The target was a WXG100 family type VII secretion target from Streptosporangiales.

Target sequence: MSFPDPGQLLRQAADKELLATSLTRYVKAMEEVFVGALANPQTVEAFWKGPAARRFNTQAAQLGREIELLRETCAATADRLRKQAELLRKEAAQLPS

Starting minibinder: MSEELKKVLKKLGFSPEEVESSKGGKLEVYFYYLALAYEYIKKFKKLLKKIDEKSLKEELKEIKEYQKEFKEKVKEIEELKKKA

Folding the sequences together gives this model.
């Protein structure tokens, strides 16, 4: 029915860039909090032993790997969103006003 | 401390007594960070899936809410750290 006009394309581009920036900030904030926090019991763990310590360390190690994967996935997604936004802006610039 | 984080720790197999008594309570903060990581990694995974489905306005609102909630819970955990 309706076709995207230049203003709609520019709004979509702005939304994609804002989302890319927000994703990047959020995963960075998470990584900064968790890298230190999840590693610290392992430093003290030389004196913390037993089944609870092993369960904690297993969970912490798995979550550490998951935050690294999220950082990589998030970076790829943010890059894709920014490229899509640039294409939308180029398309909008080619349309008659 | 957020009751949500205590519930997450139970799901991860850590009783409240276990959390509160580990190294005389010295490790309680790290348990709460473990729970926070689990909860918000899961939320972020869901958000990334939704982005691949082309719906952006709700995702923008969600990530702002998650950022605010995350900051508040980190602040709560850091207040406990000051008491130790």
């Amino acid at each position: 029915m309706s076709f995207p006009d230049p203003g709609q394309l520019l709004r979509q581009a702005a939304d994609k860039e804002l989302l890319a920036t927000s994703l990047t900030r959020y995963v960075k904030a998470m990584e900064e909090v968790f890298v230190g926090a999840l590693a610290n019991p392992q430093t003290v763990e030389a004196f913390w032993k037993g089944p609870a310590a092993r369960r904690f360390n297993t969970q912490a190690a798995q979550l550490g790997r998951e935050i690294e994967l999220l950082r990589e996935t998030c970076a790829a997604t943010a890059d894709r969103l920014r490229k899509q936004a640039e294409l939308l802006r180029k398309e909008a610039a080619q349309l008659p006003s | 401390m957020s009751e949500e984080l205590k519930k997450v720790l139970k799901k991860l197999g850590f009783s409240p007594e276990e959390v509160e008594s580990s190294k005389g309570g010295k490790l309680e903060v790290y348990f709460y960070y473990l729970a926070l990581a689990y909860e918000y990694i899961k939320k972020f995974k869901k958000l990334l899936k939704k982005i691949d489905e082309k719906s952006l306005k709700e995702e923008l609102k969600e990530i702002k809410e998650y950022q605010k909630e995350f900051k508040e819970k980190v602040k709560e955990i850091e207040e406990l750290k000051k008491k130790a």

All structures and effects described here were computed rather than measured, and real binding may differ.

## Mutant 1: Leu47→Arg and Phe70→Ala

When the starting binder received Leu47→Arg in helix 3 and Phe70→Ala in helix 4, it was predicted to bind less strongly. Phe70 had covered the target's Tyr26, Met30, Val33 and Phe34, whereas alanine reached only Phe34. Leu47 had grazed target Leu23, and arginine found no steady partner. Lost hydrophobic packing was a plausible cause, though neither change was tested alone. The starting design remained the current lead.

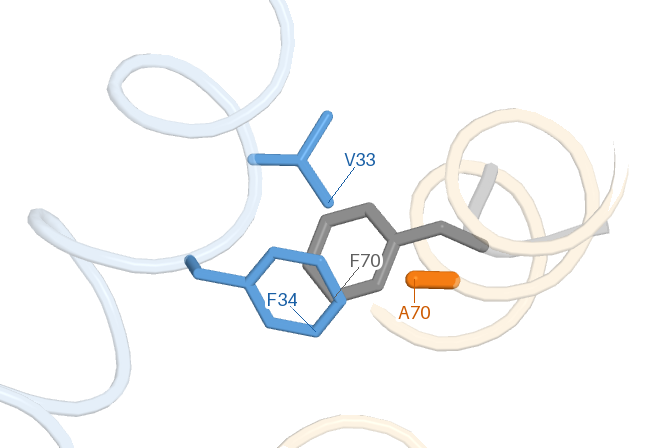
Phe70→Ala near target Val33 and Phe34, with the old binder overlaid on the new pose, the old side chain gray, the new one orange and target residues blue. Here and below, any dashes link polar atoms that lie close in one sampled model; the discussion ignores those that don't recur across predictions.

## Mutant 2: Phe31→Val and Phe70→Ile

The short version for Phe31→Val with Phe70→Ile: likely much worse binding. In helix 3, Val31 still touched target Trp48 but lost Phe56, while Ile70 gave up target Phe34. The smaller, branched side chains probably could not span the surfaces the rings had covered. Both were discarded.

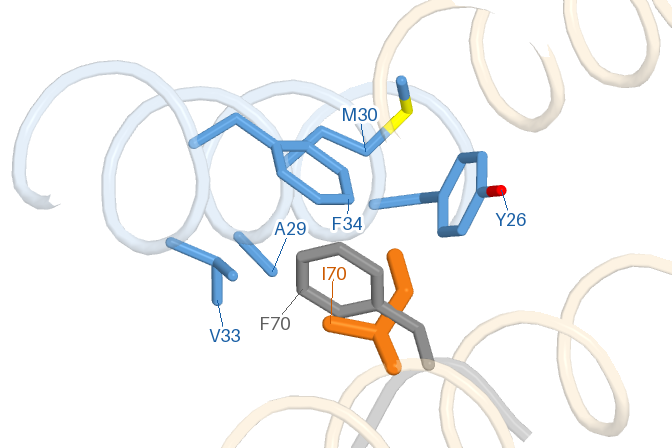
Phe70→Ile beside target Tyr26, Met30, Val33 and Phe34.

## Mutant 3: Tyr66→Asn

In this model, Tyr66→Asn in helix 4 appeared to leave the binder better at binding. Both side chains rested on target Tyr26, so the local contact did not explain the gain. Elsewhere, binder Leu12, Tyr30 and Tyr33 picked up target Gln59, Phe47 and Phe34, respectively, suggesting that removing the ring let the binder settle differently. This mutant became the current lead.

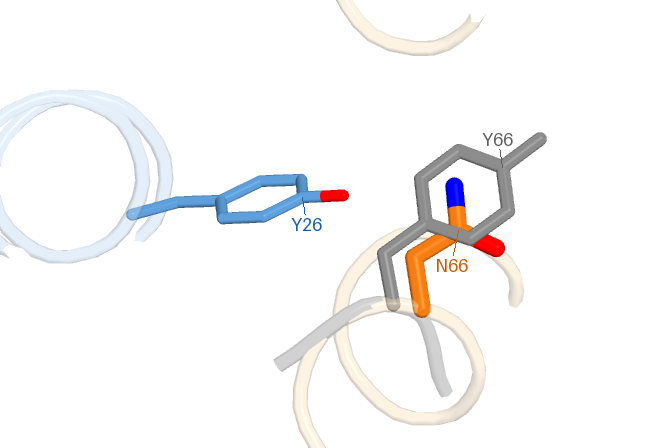
Tyr66→Asn next to target Tyr26.

## Mutant 4: Leu36→Val

Our calculations indicated that Leu36→Val in helix 3 was roughly neutral toward complex formation. Valine met target Phe34 as leucine had, so a shorter hydrophobic side chain apparently sufficed. The current lead kept leucine.

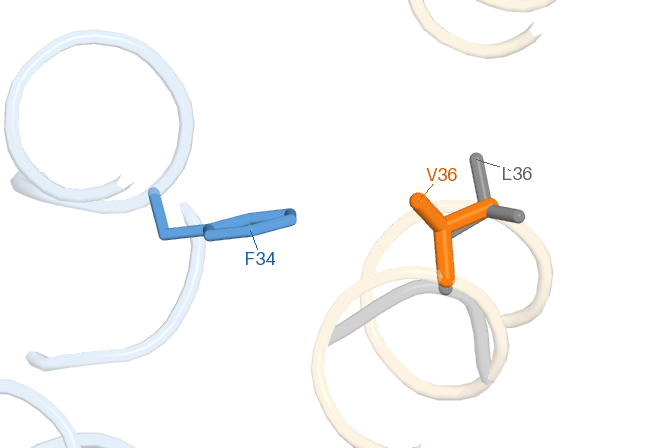
Leu36→Val beside target Phe34.

## Mutant 5: Glu59→Ala

With Glu59→Ala in helix 4, the binder was expected to bind more strongly. Glutamate had only brushed target Leu19, whereas alanine nestled against it, and binder Leu56 gained contact with target Asp15. A methyl group probably suited the nonpolar leucine better than a charged carboxylate did. Ala59 joined Asn66 in the current lead.

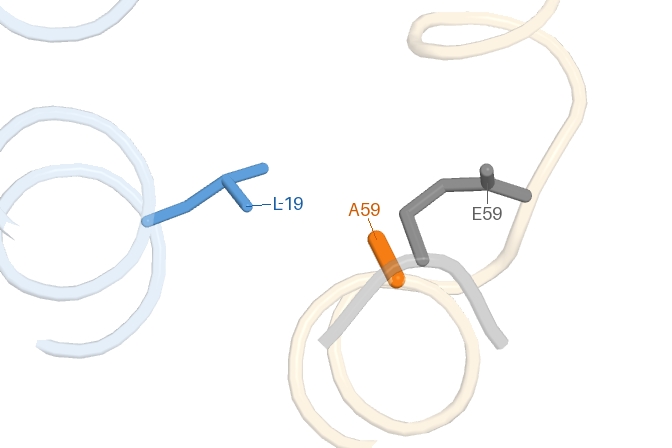
Glu59→Ala near target Leu19.

## Mutant 6: Leu56→Ala

The short version for Leu56→Ala in helix 4: likely no change in binding. Alanine retained leucine's contacts with target Asp15 and Lys16, charged residues that presumably offered little reward for a large hydrophobic group. The change was not kept.

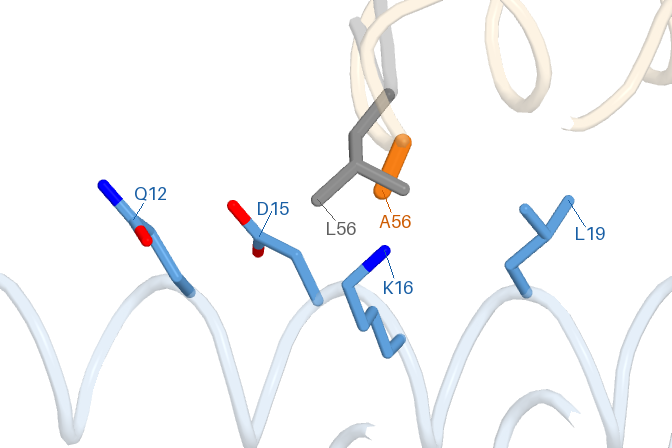
Leu56→Ala with target Gln12, Asp15, Lys16 and Leu19.

## Mutant 7: Leu60→Ile

In this model, Leu60→Ile in helix 4 seemed to make binding no better or worse. Either isomer lay against target Leu18 and Leu19, suggesting some freedom in shape. Binder Lys57 gained a salt bridge to target Asp15 without evident benefit, and the current lead stood.

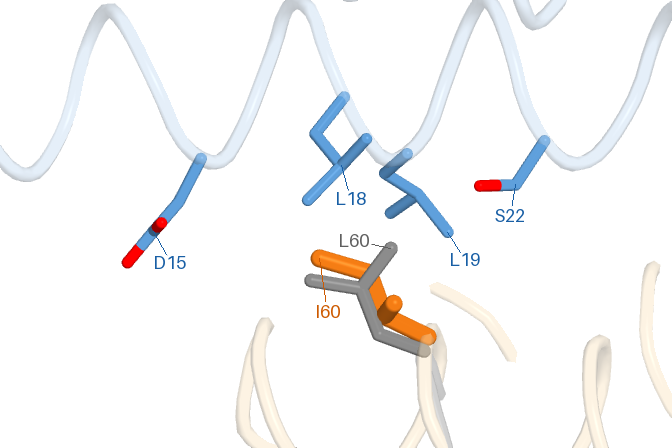
Leu60→Ile beside target Leu18 and Leu19.

## Mutant 8: Phe14→Tyr and Ile63→Ala

Our calculations indicated that Phe14→Tyr in a loop, with Ile63→Ala in helix 4, strongly disfavored complex formation. Phe14 had leaned on target Arg55 and Phe56; tyrosine stayed on Arg55 and hydrogen-bonded to target Gln59 and the Phe56 backbone. Ile63 had fitted against target Ser22, Leu23 and Tyr26, but alanine merely skimmed Leu19. The lost packing may have outweighed the new polar contacts. Neither change was retained.

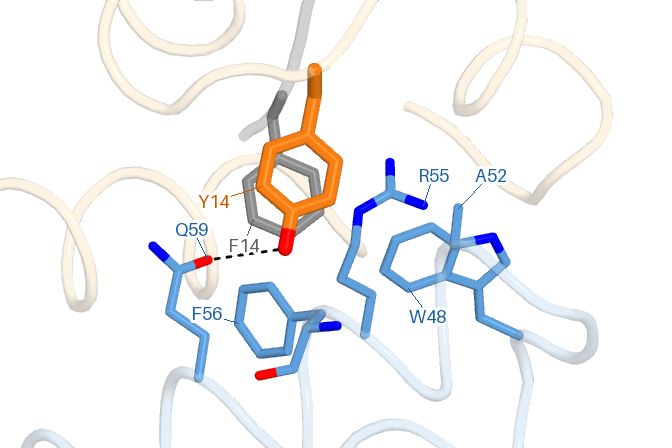
Phe14→Tyr near target Arg55, Phe56 and Gln59.

## Mutant 9: Ile41→Tyr and Ile63→Met

Given Ile41→Tyr in helix 3 and Ile63→Met, the binder was predicted to bind less strongly. Tyr41 kept isoleucine's contacts with target Leu63, Glu66, Ile67 and Leu70, and binder Met63 also kept its neighbors. Tyrosine added a hydrogen bond to Glu66, but binder Lys45 lost its salt bridge to that glutamate. This may have been a poor trade, although methionine could also have contributed. The pair was dropped.

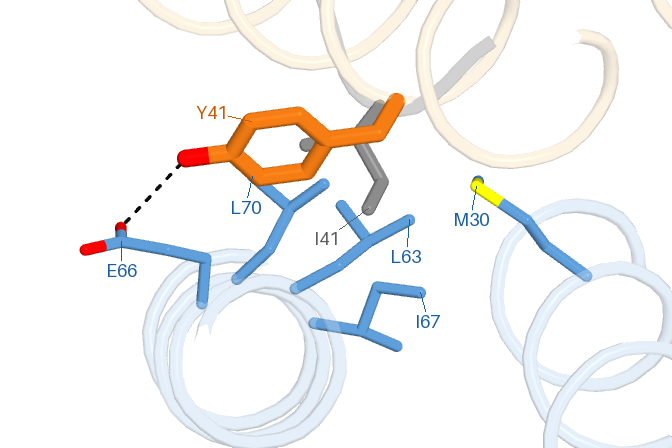
Ile41→Tyr among target Leu63, Glu66, Ile67 and Leu70.

## Mutant 10: Leu56→Pro

For Leu56→Pro, the short version was likely unchanged binding. Proline held on to target Asp15 and let go of Lys16. It usually disrupts helices, but was perhaps tolerated here because it sat near the start of helix 4. The current lead stayed as it was.

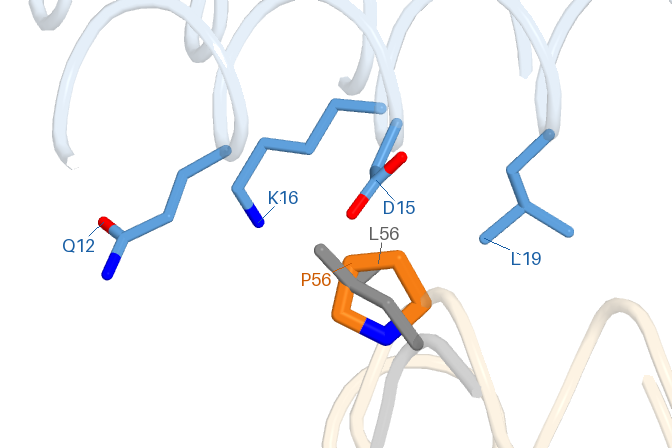
Leu56→Pro beside target Asp15 and Lys16.

## Mutant 11: Ala37→Tyr

In this model, Ala37→Tyr in helix 3 appeared to leave the binder worse at binding. Alanine had touched only target Phe34. Tyrosine also reached Met30, Val33 and Ile67 and hydrogen-bonded to the target backbone, while binder Leu36 lost Phe34. Fitting a hydroxyl-tipped ring into this hydrophobic patch may have cost more than the new contacts returned. It was not adopted.

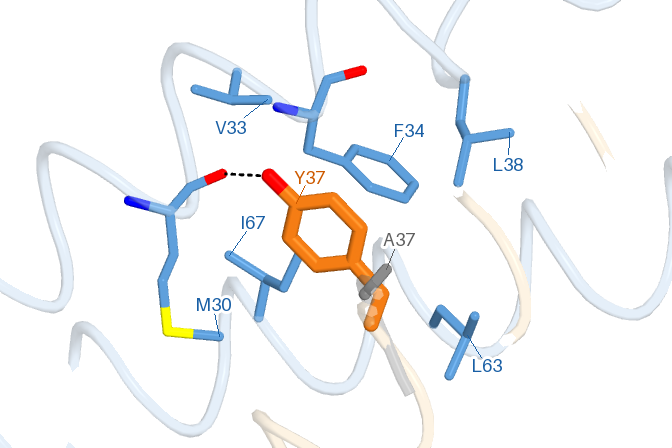
Ala37→Tyr among target Met30, Val33, Phe34 and Ile67.

## Mutant 12: Ala37→Phe

By our calculations, Ala37→Phe was about neutral toward complex formation. The ring extended beyond target Phe34 to Met30, Val33, Leu38 and Ile67, but binder Tyr33, Leu36 and Tyr38 lost contacts, perhaps cancelling the gain. The comparison with tyrosine pointed to the hydroxyl as a liability. The current lead was unchanged.

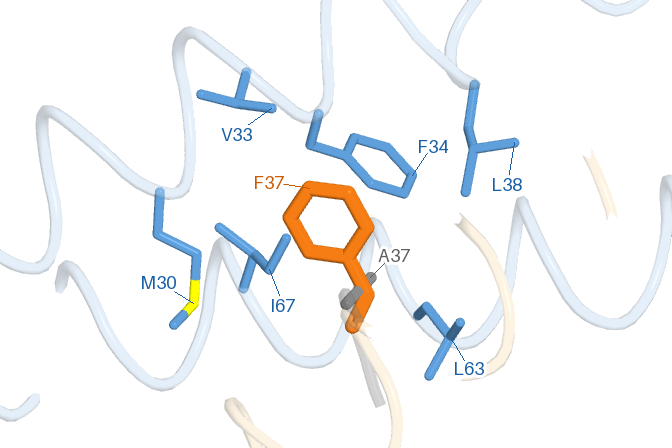
Ala37→Phe among target Met30, Phe34, Leu38 and Ile67.

## Mutant 13: Leu56→Arg

With Leu56→Arg, the binder was expected to bind about as strongly as before. Arginine added contact with target Gln12 and a salt bridge to Asp15, but brought its positive charge close to target Lys16. Attraction and repulsion may have balanced, and the change was set aside.

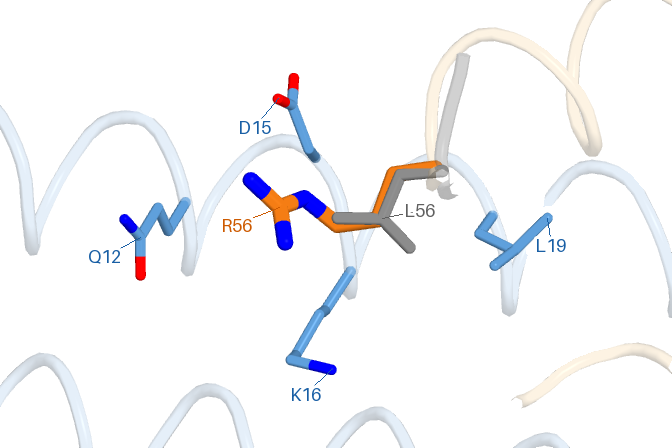
Leu56→Arg near target Gln12, Asp15 and Lys16.

## Mutant 14: Ile51→Met

The short version for Ile51→Met in helix 3: likely worse binding. Methionine kept target Leu19 and added Leu23, so local packing offered no explanation. Farther away, binder Leu12 lost its backbone hydrogen bond and packing with target Gln59, and binder Tyr30 lost target Val44, hinting at a shifted fit. The current lead kept isoleucine.

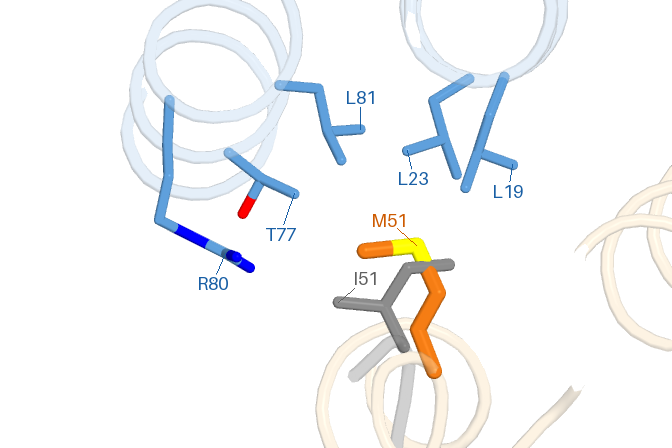
Ile51→Met with target Leu19, Leu23 and Thr77.

## Mutant 15: Asn66→Trp

In this model, Asn66→Trp appeared to weaken binding. Tryptophan lay on target Tyr26 just as asparagine had, leaving no obvious local cause. Together with the earlier tyrosine, it suggested that large aromatics suited this position poorly. Asn66 stayed.

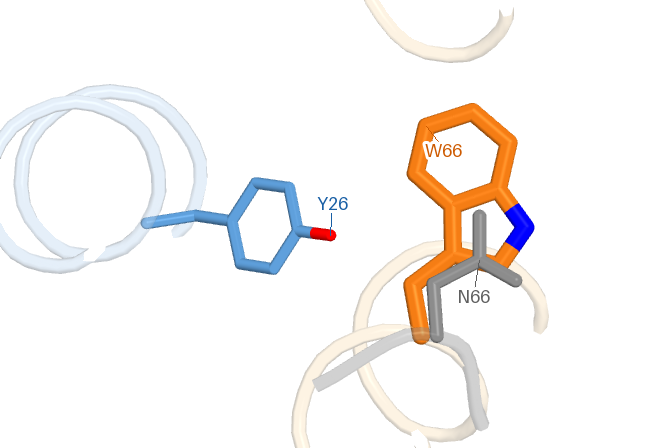
Asn66→Trp next to target Tyr26.

## Mutant 16: Gln67→Met

Our calculations indicated that Gln67→Met in helix 4 made little difference to complex formation. Methionine preserved the contact with target Tyr26 and also reached Arg25, an addition perhaps too peripheral to matter. It was not carried forward.

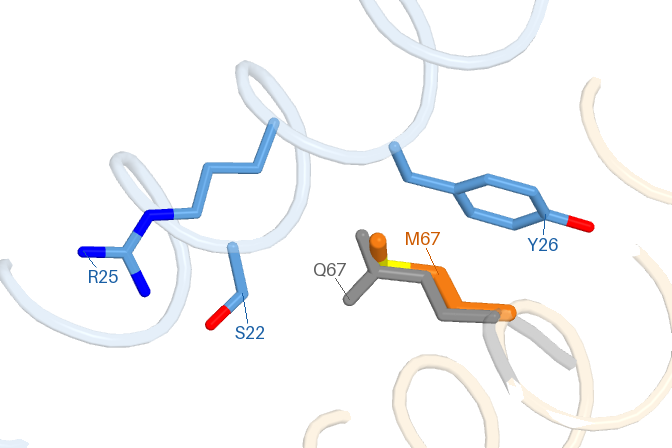
Gln67→Met beside target Ser22, Arg25 and Tyr26.

## Mutant 17: Phe14→Tyr and Ile63→Val

When Phe14→Tyr was paired with Ile63→Val, the binder was predicted to bind about as strongly as the current lead, which was retained. Tyr14 kept target Arg55 and Phe56 and added a hydrogen bond to Gln59. Valine preserved isoleucine's contacts with target Ser22, Leu23 and Tyr26. Since mutant 8 differed only in having Ala63, its large predicted loss probably came from vacating that patch.

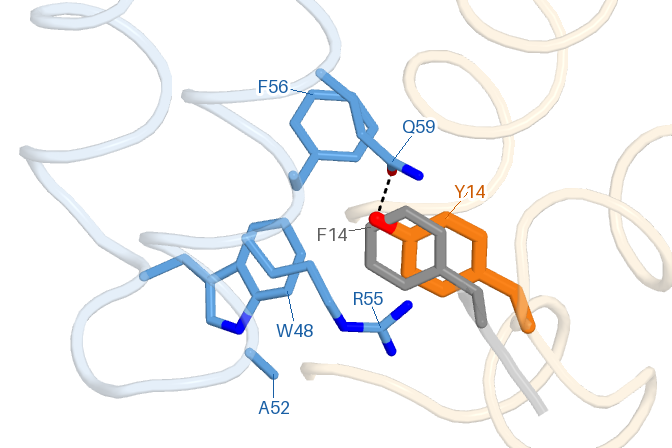
Phe14→Tyr with target Trp48, Arg55, Phe56 and Gln59.

## Mutant 18: Leu47→Phe

In short, Leu47→Phe likely left binding unchanged. Both side chains touched only target Leu23, so the larger ring apparently found nothing more to grip. The current lead kept leucine.

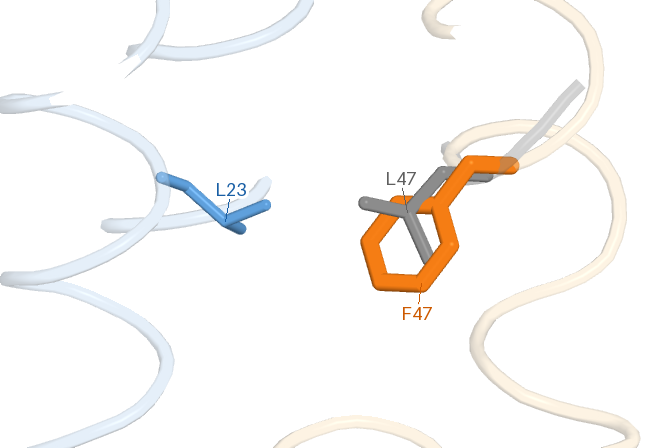
Leu47→Phe near target Leu23.

## Mutant 19: Leu27→Ala and Ala37→Leu

In this model, Leu27→Ala with Ala37→Leu, both in helix 3, appeared to improve binding. Ala27 still touched target Trp48, while Leu37 added target Met30 and Leu38 to the existing Phe34 contact. Leucine may have filled this hydrophobic space more comfortably than a rigid ring, but neither change was isolated. Both entered the current lead.

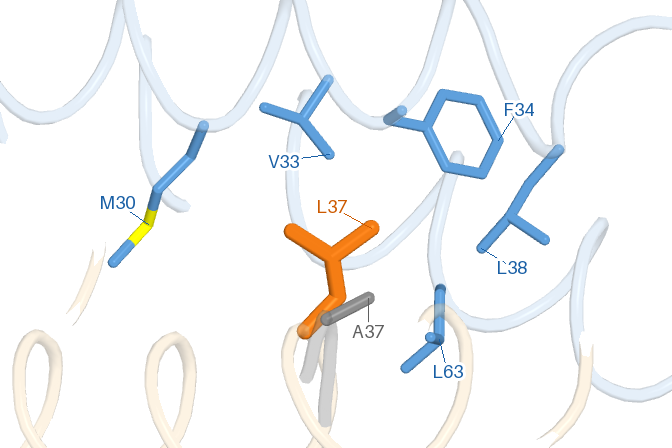
Ala37→Leu among target Met30, Phe34 and Leu38.

## The final design

Mutant 19 was the best design overall. It carried Leu27→Ala, Ala37→Leu, Glu59→Ala and Tyr66→Asn, and was predicted to bind far better than the start, with a confidently modelled interface.

Final sequence: MSEELKKVLKKLGFSPEEVESSKGGKAEVYFYYLALLYEYIKKFKKLLKKIDEKSLKEALKEIKENQKEFKEKVKEIEELKKKA

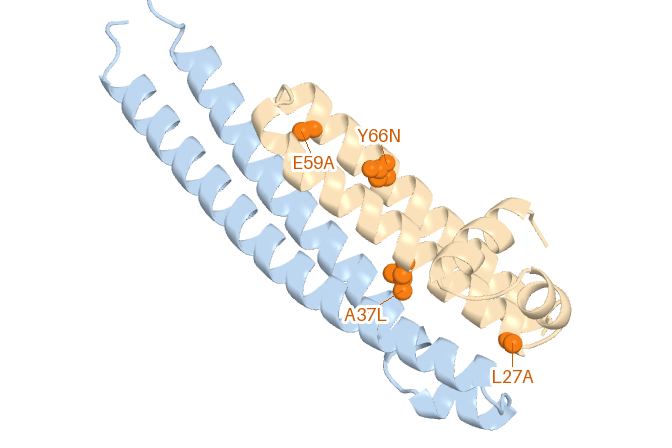
The whole final complex, with the target pale blue, the binder pale orange and side chains that differ from the start as orange spheres.

## What the predictions favored

The predictions favored a long hydrophobic face on binder helices 3 and 4. Aromatics at binder positions 14, 30 and 31 gathered around target Phe56, while the binder's Leu34, Ile41, Phe44 and Leu48 followed the target's helices. Binder Glu18, Lys45 and Asp52 formed salt bridges with target Arg55, Glu66 and Arg80, respectively. Many of these positions were never varied, so their roles rested on modelled contacts alone.

Among the binder positions tested, the predictions favored keeping phenylalanine at 31 and 70 and a branched hydrophobic residue at 63, with alanine at 59 and asparagine at 66. Leucine at 37 did well alongside alanine at 27. Position 56 accepted very different side chains, and 36, 47, 60 and 67 tolerated the hydrophobic replacements tried.

The calculations argued against tyrosine at 37, methionine at 51, alanine at 63, large aromatics at 66, and Tyr41 combined with Met63. Extra contacts or hydrogen bonds often brought no predicted gain, and matching a side chain's size and polarity to its patch appeared to matter more.